# Swapping side chains on a nanobody against a phage integrase domain

The target is the phage integrase N-terminal SAM-like domain-containing protein from Galbibacter pacificus.

Target sequence: MQIHPINREAYAKMRNQLELKAYSANTIRMYLSEFAHLLKLLNDYPVKRLTSQCLKDYFLYCLKQEKMCERKMNGKINAIKFYFEQVLHQPKMFFDIPRPKKPLTLPQNTK

Starting nanobody, numbered sequentially along the chain: EVQLVESGGGLVQAGGSLRLSCAASGFTSEPDRMTWYRQAPGKEREWVAAIFAGTMIIYADSVKGRFTISRDNSKNTVYLQMNSLKPEDTAVYYCNVGEQPRRDDINNYWGQGTQVTVSS

Predicted complex (target, then binder):
């Protein structure tokens, strides 16, 4: 499934901003891939209307469903924050999301 | 085969309540998006309420405070509780389910719709 037309401008603006800030081609591909995952999930709901609470819920979902480790989760969070902070010029966001050193599928008993 | 069956529609007086259900079957994984849409005669289909990512709930402004979306994962069913109904809520209500079997691939499934008629 492709990005719904209502969110294609957001995707294009993110690419343009990444290029303006001179990110590497590989970093641009990674950031756009993470952003596209969110945009495809939203379908015809405009991404710019998401609140920080909605984004927190999305990150928690990704953590559980994709069994992400710290590096992958940080990459997704940074990509999404880039859109809202650098493209939409919103205030810096903070997400209190668990970032395990190992995938969630491994036994975890430090708590 | 994926199937969506809506139910719970009907005729109700303004101020009344209805509970819509969308029973989903045939999915190979847990659905990633469950959305209610509605379409009144002669109008475009509009977004009403959704559960994204299992826990991210969003409502259209016109239904906030009156409608509640919820999900029973054990029955693979999504509900729309509609309270304080108004004549302008009259429409065919459609269930839409998004399933993401792979990171870059989301499948969309639609139910046949259920009629809700609110009389004054």
């Amino acid at each position: 499934m492709q990005i719904h037309p209502i969110n294609r401008e957001a995707y294009a603006k993110m690419r343009n901003q990444l290029e303006l800030k001179a990110y590497s081609a590989n970093t641009i591909r990674m950031y756009l891939s993470e952003f596209a995952h969110l945009l495809k999930l939203l379908n015809d709901y405009p991404v710019k209307r998401l609140t920080s609470q909605c984004l927190k819920d999305y990150f928690l979902y990704c953590l559980k469903q994709e069994k992400m480790c710290e590096r992958k989760m940080n990459g997704k969070i940074n990509a999404i924050k880039f859109y809202f902070e650098q493209v939409l010029h919103q205030p810096k966001m903070f997400f209190d999301i668990p970032r395990p050193k190992k995938p969630l599928t491994l036994p975890q008993n430090t708590k | 085969e994926v199937q969506l069956v809506e139910s719970g529609g009907g005729l109700v007086q303004a101020g009344g309540s209805l509970r819509l259900s969308c029973a989903a079957s045939g999915f190979t994984s847990e659905p990633d998006r469950m959305t209610w849409y509605r379409q009144a005669p002669g109008k475009e289909r509009e977004w009403v309420a959704a559960i994204f990512a299992g826990t991210m709930i969003i409502y259209a402004d016109s239904v906030k405070g009156r409608f509640t979306i919820s999900r029973d994962n054990s029955k693979n069913t999504v509900y729309l509780q509609m309270n304080s109904l108004k004549p302008e809520d009259t429409a065919v209500y459609y269930c839409n389910v998004g399933e993401q079997p792979r990171r870059d691939d989301i499948n969309n499934y639609w139910g046949q719709g259920t009629q809700v008629t609110v009389s004054s």

Nothing here was measured: all structures and outcomes are computed predictions.

## Round 1: F52I

The binder's F52, in CDR2, rests against target L41, L42 and Y45. Is the F52I variant predicted to bind more strongly than the starting design, our first baseline?

No, it appears comparable, and the baseline stays. I52 keeps only the contact with target L41, which suggests that an aromatic ring is not essential here.

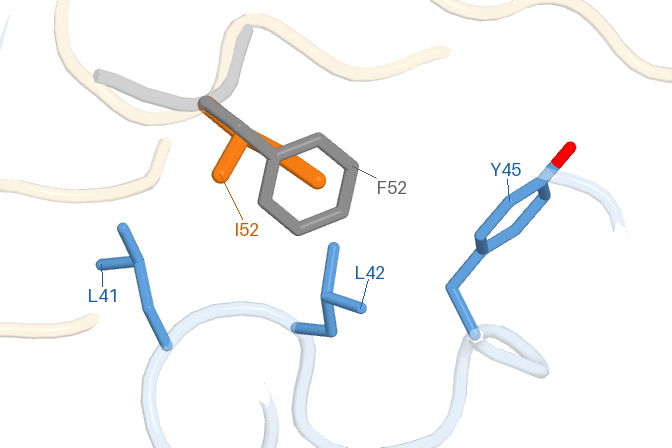
F52I beside target L41, L42 and Y45, with the old side chain gray, the new one orange and target residues blue. Throughout, dashed lines are the polar contacts of just the one model drawn; the text follows the consensus of the predictions, so the two can differ.

## Round 2: A53V+M56Y+I58L

In CDR2, A53 touches target Y61, M56 touches target C54, and I58 lies against target Y45 and C54. How should A53V+M56Y+I58L rank against the baseline in predicted binding?

Far below it, so the swaps are dropped. The variant cannot be placed reliably on the target, leaving no contacts to explain the loss or single out a swap.

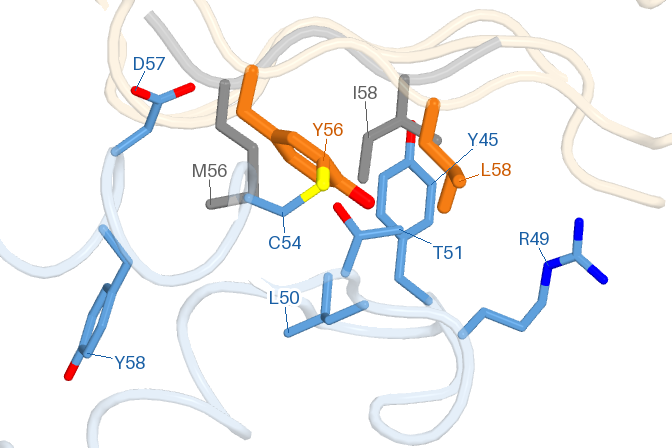
M56Y and I58L among target residues including Y45, L50, C54 and D57.

## Round 3: F52Y+A53L+I106L

F52 meets target L41, L42 and Y45, A53 meets target Y61, and I106 in CDR3 meets target M1 and K40. Does F52Y+A53L+I106L favour or disfavour predicted binding?

It favours binding, and this variant becomes the baseline. Y52 holds target L41 and L42, L53 spans target L41, Y58 and Y61, and L106 has no steady partner. Binder M56 gains contact with target D57, and binder D105 hydrogen-bonds to the backbone of target M1. The binder gives up hydrogen bonds from D32 to target Y61 and from R33 to the target's L41 backbone, along with R103's salt bridge to target E66.

Leucine plausibly fills a hydrophobic space that alanine leaves open, though this round cannot divide the credit among the swaps.

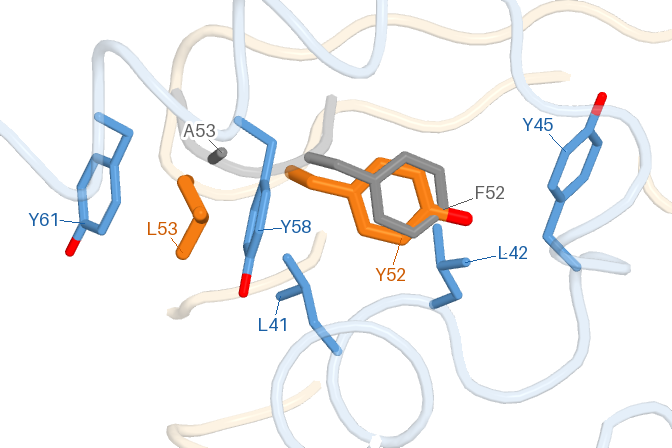
F52Y and A53L with target L41, L42, Y45, Y58 and Y61.

## Round 4: T55I+I57A+D105L

In CDR2, T55 grazes target D57 and Y61, and I57 grazes target C54. D105, in CDR3, hydrogen-bonds to the target's M1 backbone. Is T55I+I57A+D105L expected to increase affinity?

No; a large decrease is expected, and the baseline stands. I55 only skims the same partners, A57 has no lasting contact, and L105 just reaches target Q2. The combination seems to surrender contacts without gaining firm packing.

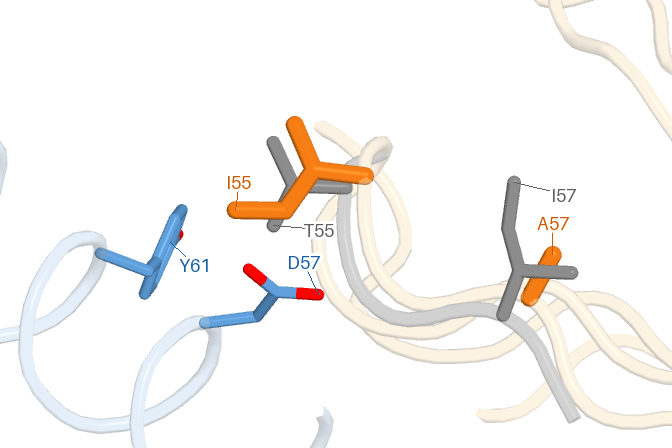
T55I and I57A with target D57 and Y61.

## Round 5: I58V+D105N+N107R

I58 sits against target Y45 and C54. In CDR3, D105 bonds to the backbone of target M1, a residue that binder N107 brushes. Does I58V+D105N+N107R strengthen modelled binding?

No, it gets much weaker, and the swaps are discarded. V58 keeps target Y45 but loses C54, N105 only brushes target M1, and R107 finds no steady partner. M56 leaves target D57. These losses may outweigh new hydrogen bonds from R33 and Y52 to the target backbone at L41 and L42.

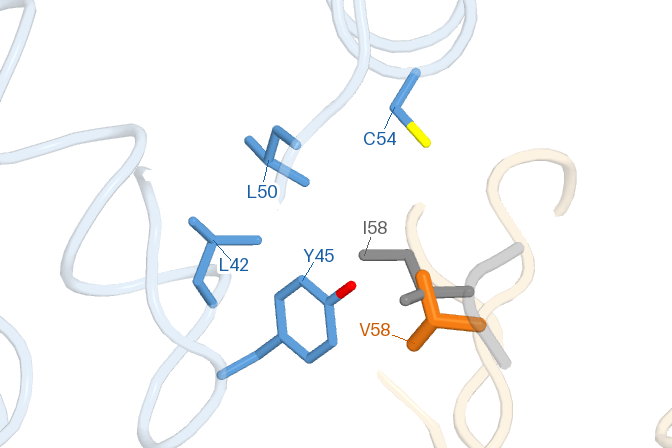
I58V with target L42, Y45, L50 and C54.

## Round 6: Y52W+I57V+Q100M

Y52 leans on target L41 and L42, I57 grazes target C54, and Q100 in CDR3 has no stable contact. Is Y52W+I57V+Q100M predicted to bind more strongly?

No, it appears to bind far more weakly and is set aside. M100 reaches target L41 and Y61, but W52 keeps only target L42, while V57 still grazes C54. Binder R33 loses target N43, and D105 loses its hydrogen bond. The new side chains may shift the loops at the expense of existing contacts.

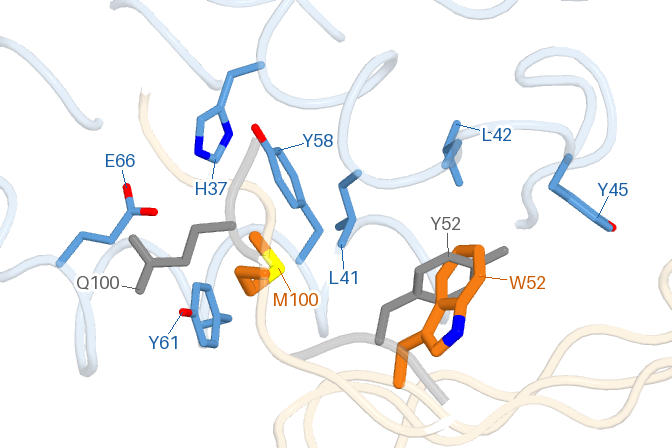
Y52W and Q100M among target residues including H37, L41, L42 and Y61.

## Round 7: D32L

D32, in CDR1, lightly touches target L41. Where should D32L rank against the baseline in predicted binding?

Below it, so aspartate stays. L32 settles against target L41 and Y61, and R33 regains its bond to the target's L41 backbone. However, M56 loses target D57 and D105 loses its bond to target M1. Extra hydrophobic contact here may come at the cost of fit elsewhere.

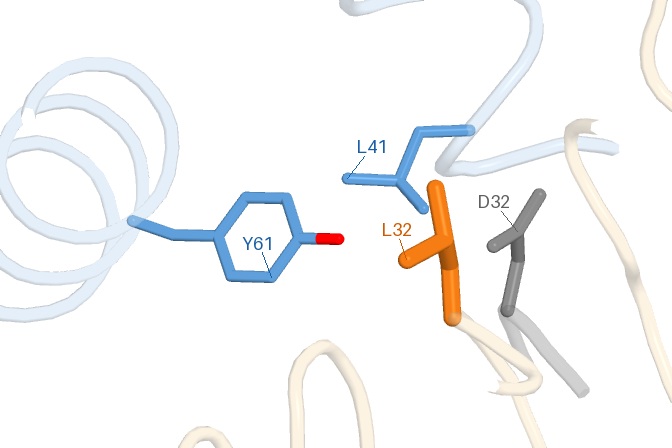
D32L with target L41 and Y61.

## Round 8: D32F+R33L+P101A

In CDR1, D32 grazes target L41 and R33 rests on target N43, while P101 in CDR3 has no steady partner. Does D32F+R33L+P101A favour or disfavour computed binding?

It strongly disfavours binding, and the baseline is unchanged. The swaps replace charged CDR1 residues with hydrophobic ones, but no trustworthy bound arrangement emerges to show whether that is the cause.

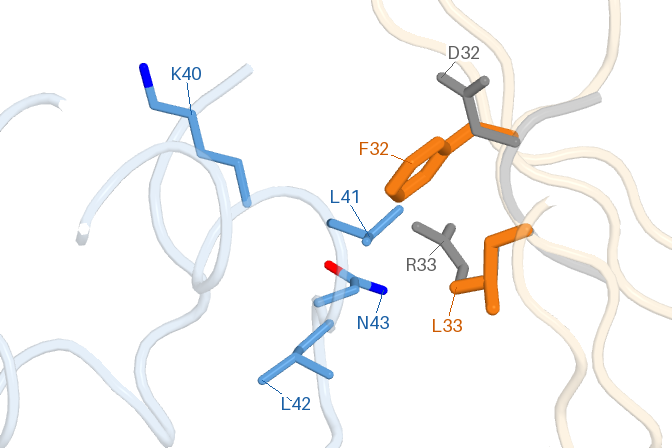
D32F and R33L, with the variant laid onto the earlier design's pose, near target K40, L41, L42 and N43.

## Round 9: I58L

I58 contacts target Y45 and C54. Leucine is the same size but branches one carbon farther from the backbone. Is I58L expected to increase affinity?

No; a large decrease is expected, and isoleucine stays. L58 keeps target Y45 but trades C54 for L50. Binder Y52 gains a hydrogen bond to the target's L42 backbone, while D105 loses its bond to target M1. Shape apparently matters here beyond hydrophobicity alone.

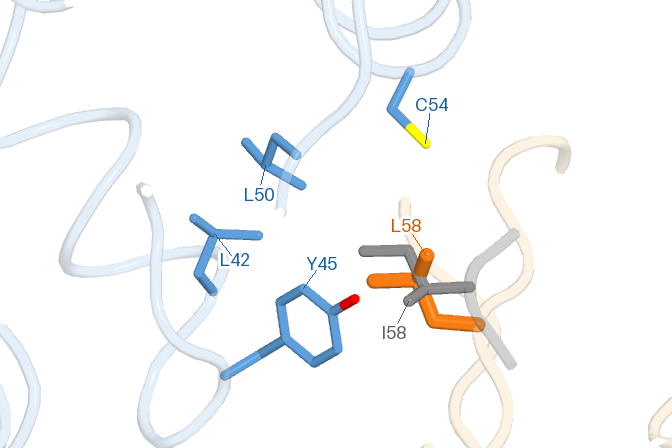
I58L with target L42, Y45, L50 and C54.

## Round 10: T55V

T55 makes only glancing contact with target D57 and Y61. Valine has a similar outline, with a methyl in place of the hydroxyl. Does T55V strengthen predicted binding?

Yes, it does, and the swap joins the baseline. V55 now sits against target Y61, probably because a nonpolar surface suits the aromatic ring. D105 loses its hydrogen bond to target M1, so that bond looks dispensable.

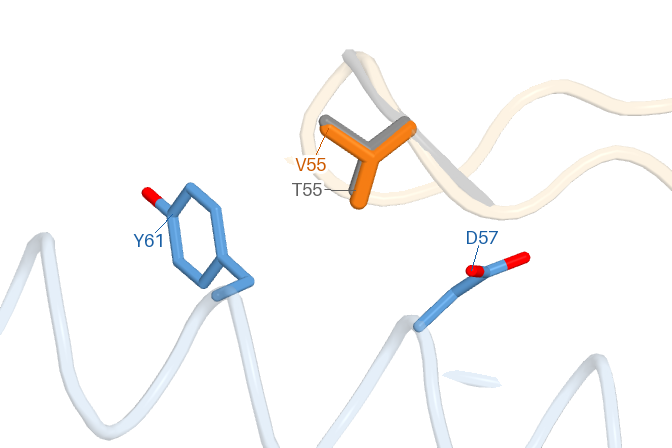
T55V with target D57 and Y61.

## Round 11: I58L

With V55 in place, I58 still lies against target Y45 and C54. Is I58L predicted to bind more strongly on this baseline?

No, it again appears far weaker and is dropped. L58 touches target Y45, L50 and C54, but V55 loses target Y61. The altered branching may nudge CDR2 out of position, so more local contact need not mean a better overall fit.

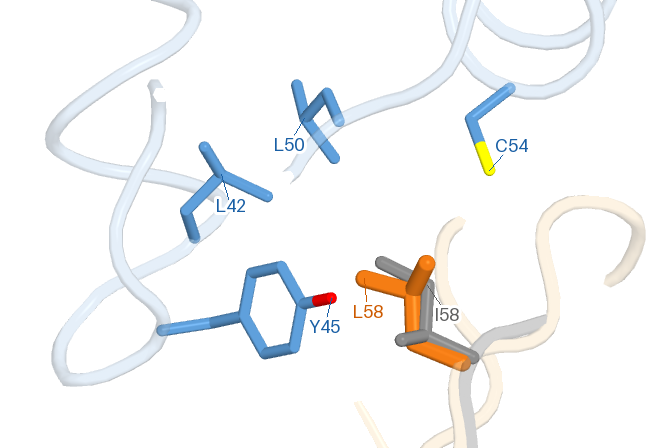
I58L beside target L42, Y45, L50 and C54.

## Round 12: D32L

D32 still only brushes target L41. How should D32L rank in predicted binding against the baseline that carries V55?

Below it, and the swap is not kept. L32 merely skims target L41 and Y61. R33 gains a hydrogen bond to the target's L41 backbone, but V55 comes off target Y61. As before, leucine here seems to unsettle contacts elsewhere.

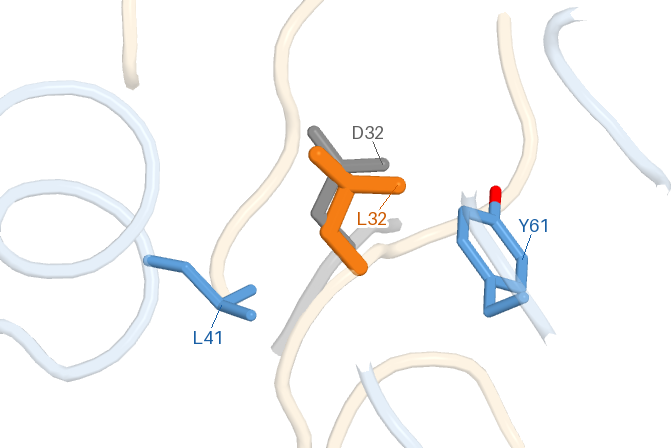
D32L beside target L41 and Y61.

## Round 13: L53Y+R102F+D104E

L53 nestles among target L41, Y58 and Y61. In CDR3, R102 has no lasting contact and D104 grazes target M1 and K40. Does L53Y+R102F+D104E favour or disfavour modelled binding?

It heavily disfavours binding, so the baseline holds. The complex is too uncertain to yield contacts. Tyrosine might be too bulky for leucine's place, but the CDR3 swaps could also be responsible.

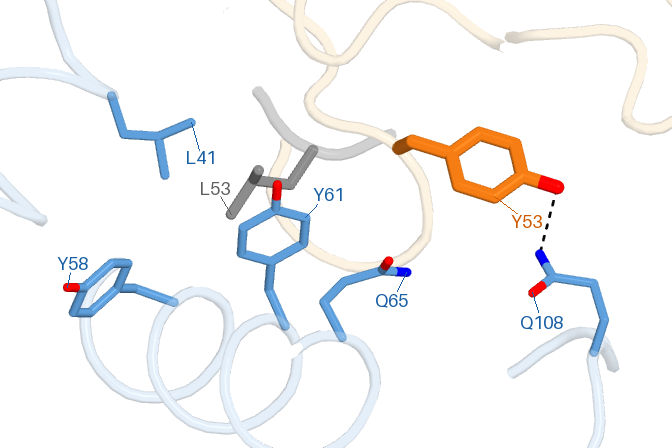
L53Y among target residues including L41, Y58, Y61 and Q65.

## Round 14: I58S

I58 offers a branched hydrocarbon surface to target Y45 and C54, whereas serine is small and polar. Is I58S expected to increase affinity?

No; a large decrease is expected, and I58 remains. The binder no longer has a dependable placement. Losing hydrophobic bulk is the likely cause, although there are no new contacts to confirm it.

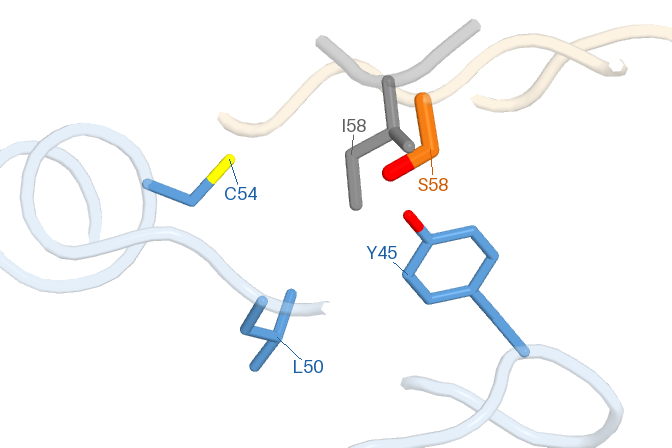
I58S with target Y45, L50 and C54.

## Round 15: P101E

In the current baseline, P101 rests against target K40, and glutamate would introduce a negative charge. Does P101E strengthen computed binding?

No, it stays about the same, and proline is retained. E101 makes no steady target contact, so no salt bridge with the lysine appears. The proline's contact probably contributes little.

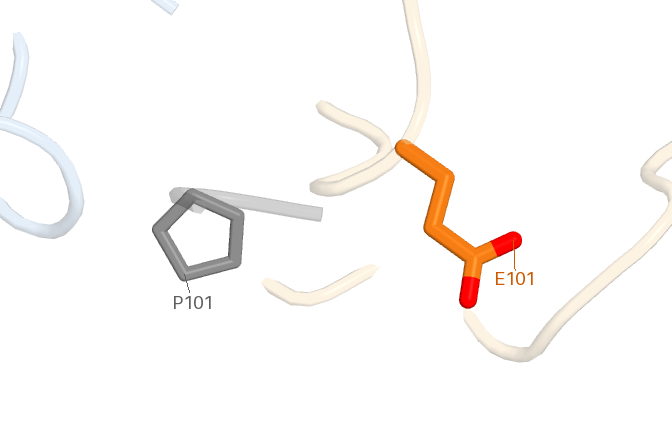
P101E, with the old binder laid onto the new pose and no target residue close enough to draw.

## Round 16: D32N+L53G+E99L

D32 brushes target L41, L53 contacts target L41, Y58 and Y61, and E99 in CDR3 has no stable partner. Is D32N+L53G+E99L predicted to bind more strongly?

No, it appears to bind more weakly and is left behind. N32 hydrogen-bonds to target Y61, but G53 hardly reaches that residue and V55 loses it. L99 finds no steady partner. The new bond may only partly offset the lost packing.

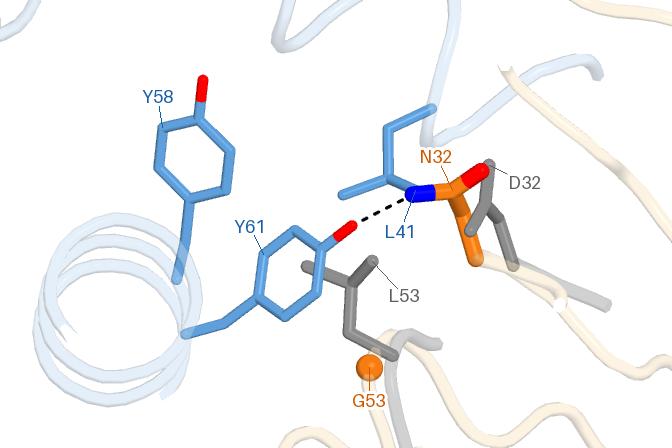
L53G and D32N with target L41, Y58 and Y61.

## Round 17: R33L+L53Y+P101E

R33 lies against target N43, L53 against target L41, Y58 and Y61, and P101 against target K40. How should R33L+L53Y+P101E rank in predicted binding?

Far below the baseline, which stays. No reliable complex emerges. Since P101E alone changes little, suspicion falls on R33L and L53Y, but neither is tested by itself.

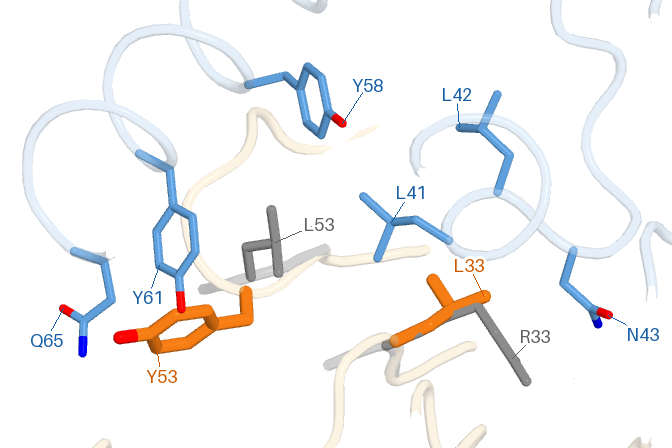
L53Y and R33L, with the variant laid onto the earlier design's pose, near target residues including L41, N43, Y58 and Y61.

## Round 18: L53A

L53 bridges target L41, Y58 and Y61, and alanine is the starting residue here. Does L53A favour or disfavour predicted binding?

It strongly disfavours binding, so leucine stays. A53 reaches only target Y61. This isolated swap supports the idea that leucine's reach to target L41 and Y58 matters. The milder drop with glycine in round 16 may reflect compensation by its accompanying swaps.

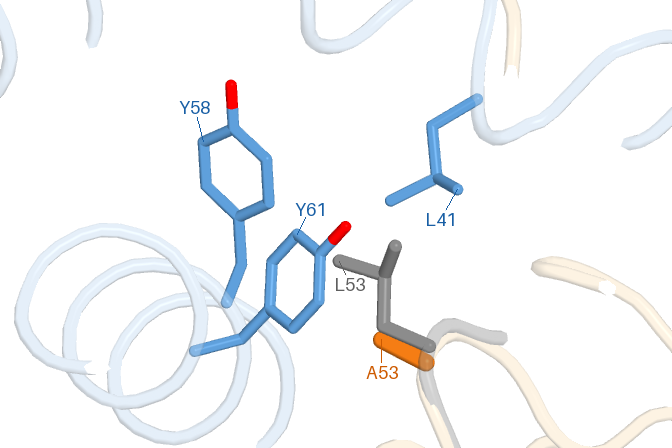
L53A with target L41, Y58 and Y61.

## Round 19: D32R+Y52L+I58F

D32 grazes target L41, Y52 covers target L41 and L42, and I58 meets target Y45 and C54. Is D32R+Y52L+I58F expected to increase affinity?

No; a large decrease is expected, and the swaps are rejected. The binder's placement is too doubtful to interpret. The result fits the sensitivity of position 58, though the other swaps may contribute.

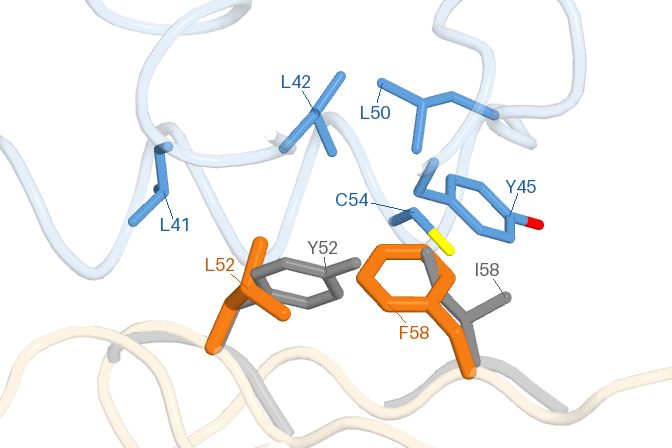
I58F and Y52L with target L41, L42, Y45, L50 and C54.

## The final design: F52Y+A53L+T55V+I106L

The best design is the baseline from round 10. It ranks far above the start in predicted binding, and its interface is modelled with moderate confidence.

Final sequence: EVQLVESGGGLVQAGGSLRLSCAASGFTSEPDRMTWYRQAPGKEREWVAAIYLGVMIIYADSVKGRFTISRDNSKNTVYLQMNSLKPEDTAVYYCNVGEQPRRDDLNNYWGQGTQVTVSS

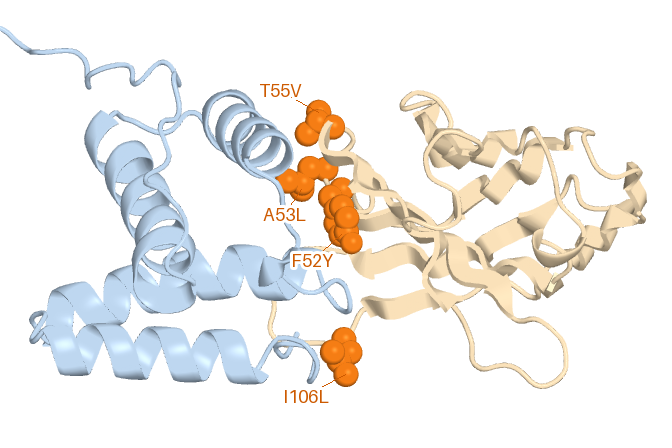
The whole final complex, with the target pale blue, the binder pale orange and the side chains that differ from the start as orange spheres.

## What this target wants from a binder

The predictions favour a closely fitted, hydrophobic CDR2. The clearest preferences are leucine at 53 against target L41, Y58 and Y61, valine at 55 against target Y61, and isoleucine at 58 against target Y45 and C54. Binder Y52 covers target L41 and L42, though tyrosine's own benefit is never isolated, and M56 adds contact with target C54.

Around this core, the binder's framework supplies Y37 to hydrogen-bond with target D44, W47 to lie against target Y45, and D61 to form a salt bridge with target R49. None of these is varied. Binder R33 meets target N43, while P101 and L106 touch target K40 and M1 respectively, with position 101 tolerating glutamate.

The predictions argue against shrinking L53, replacing I58 even with leucine, and putting leucine at 32. Tyrosine at 53 and leucine at 33 also deserve caution, although they appear only in combinations. Overall, they favour nonpolar side chains that add contact around target Y61 while leaving the core CDR2 packing in place.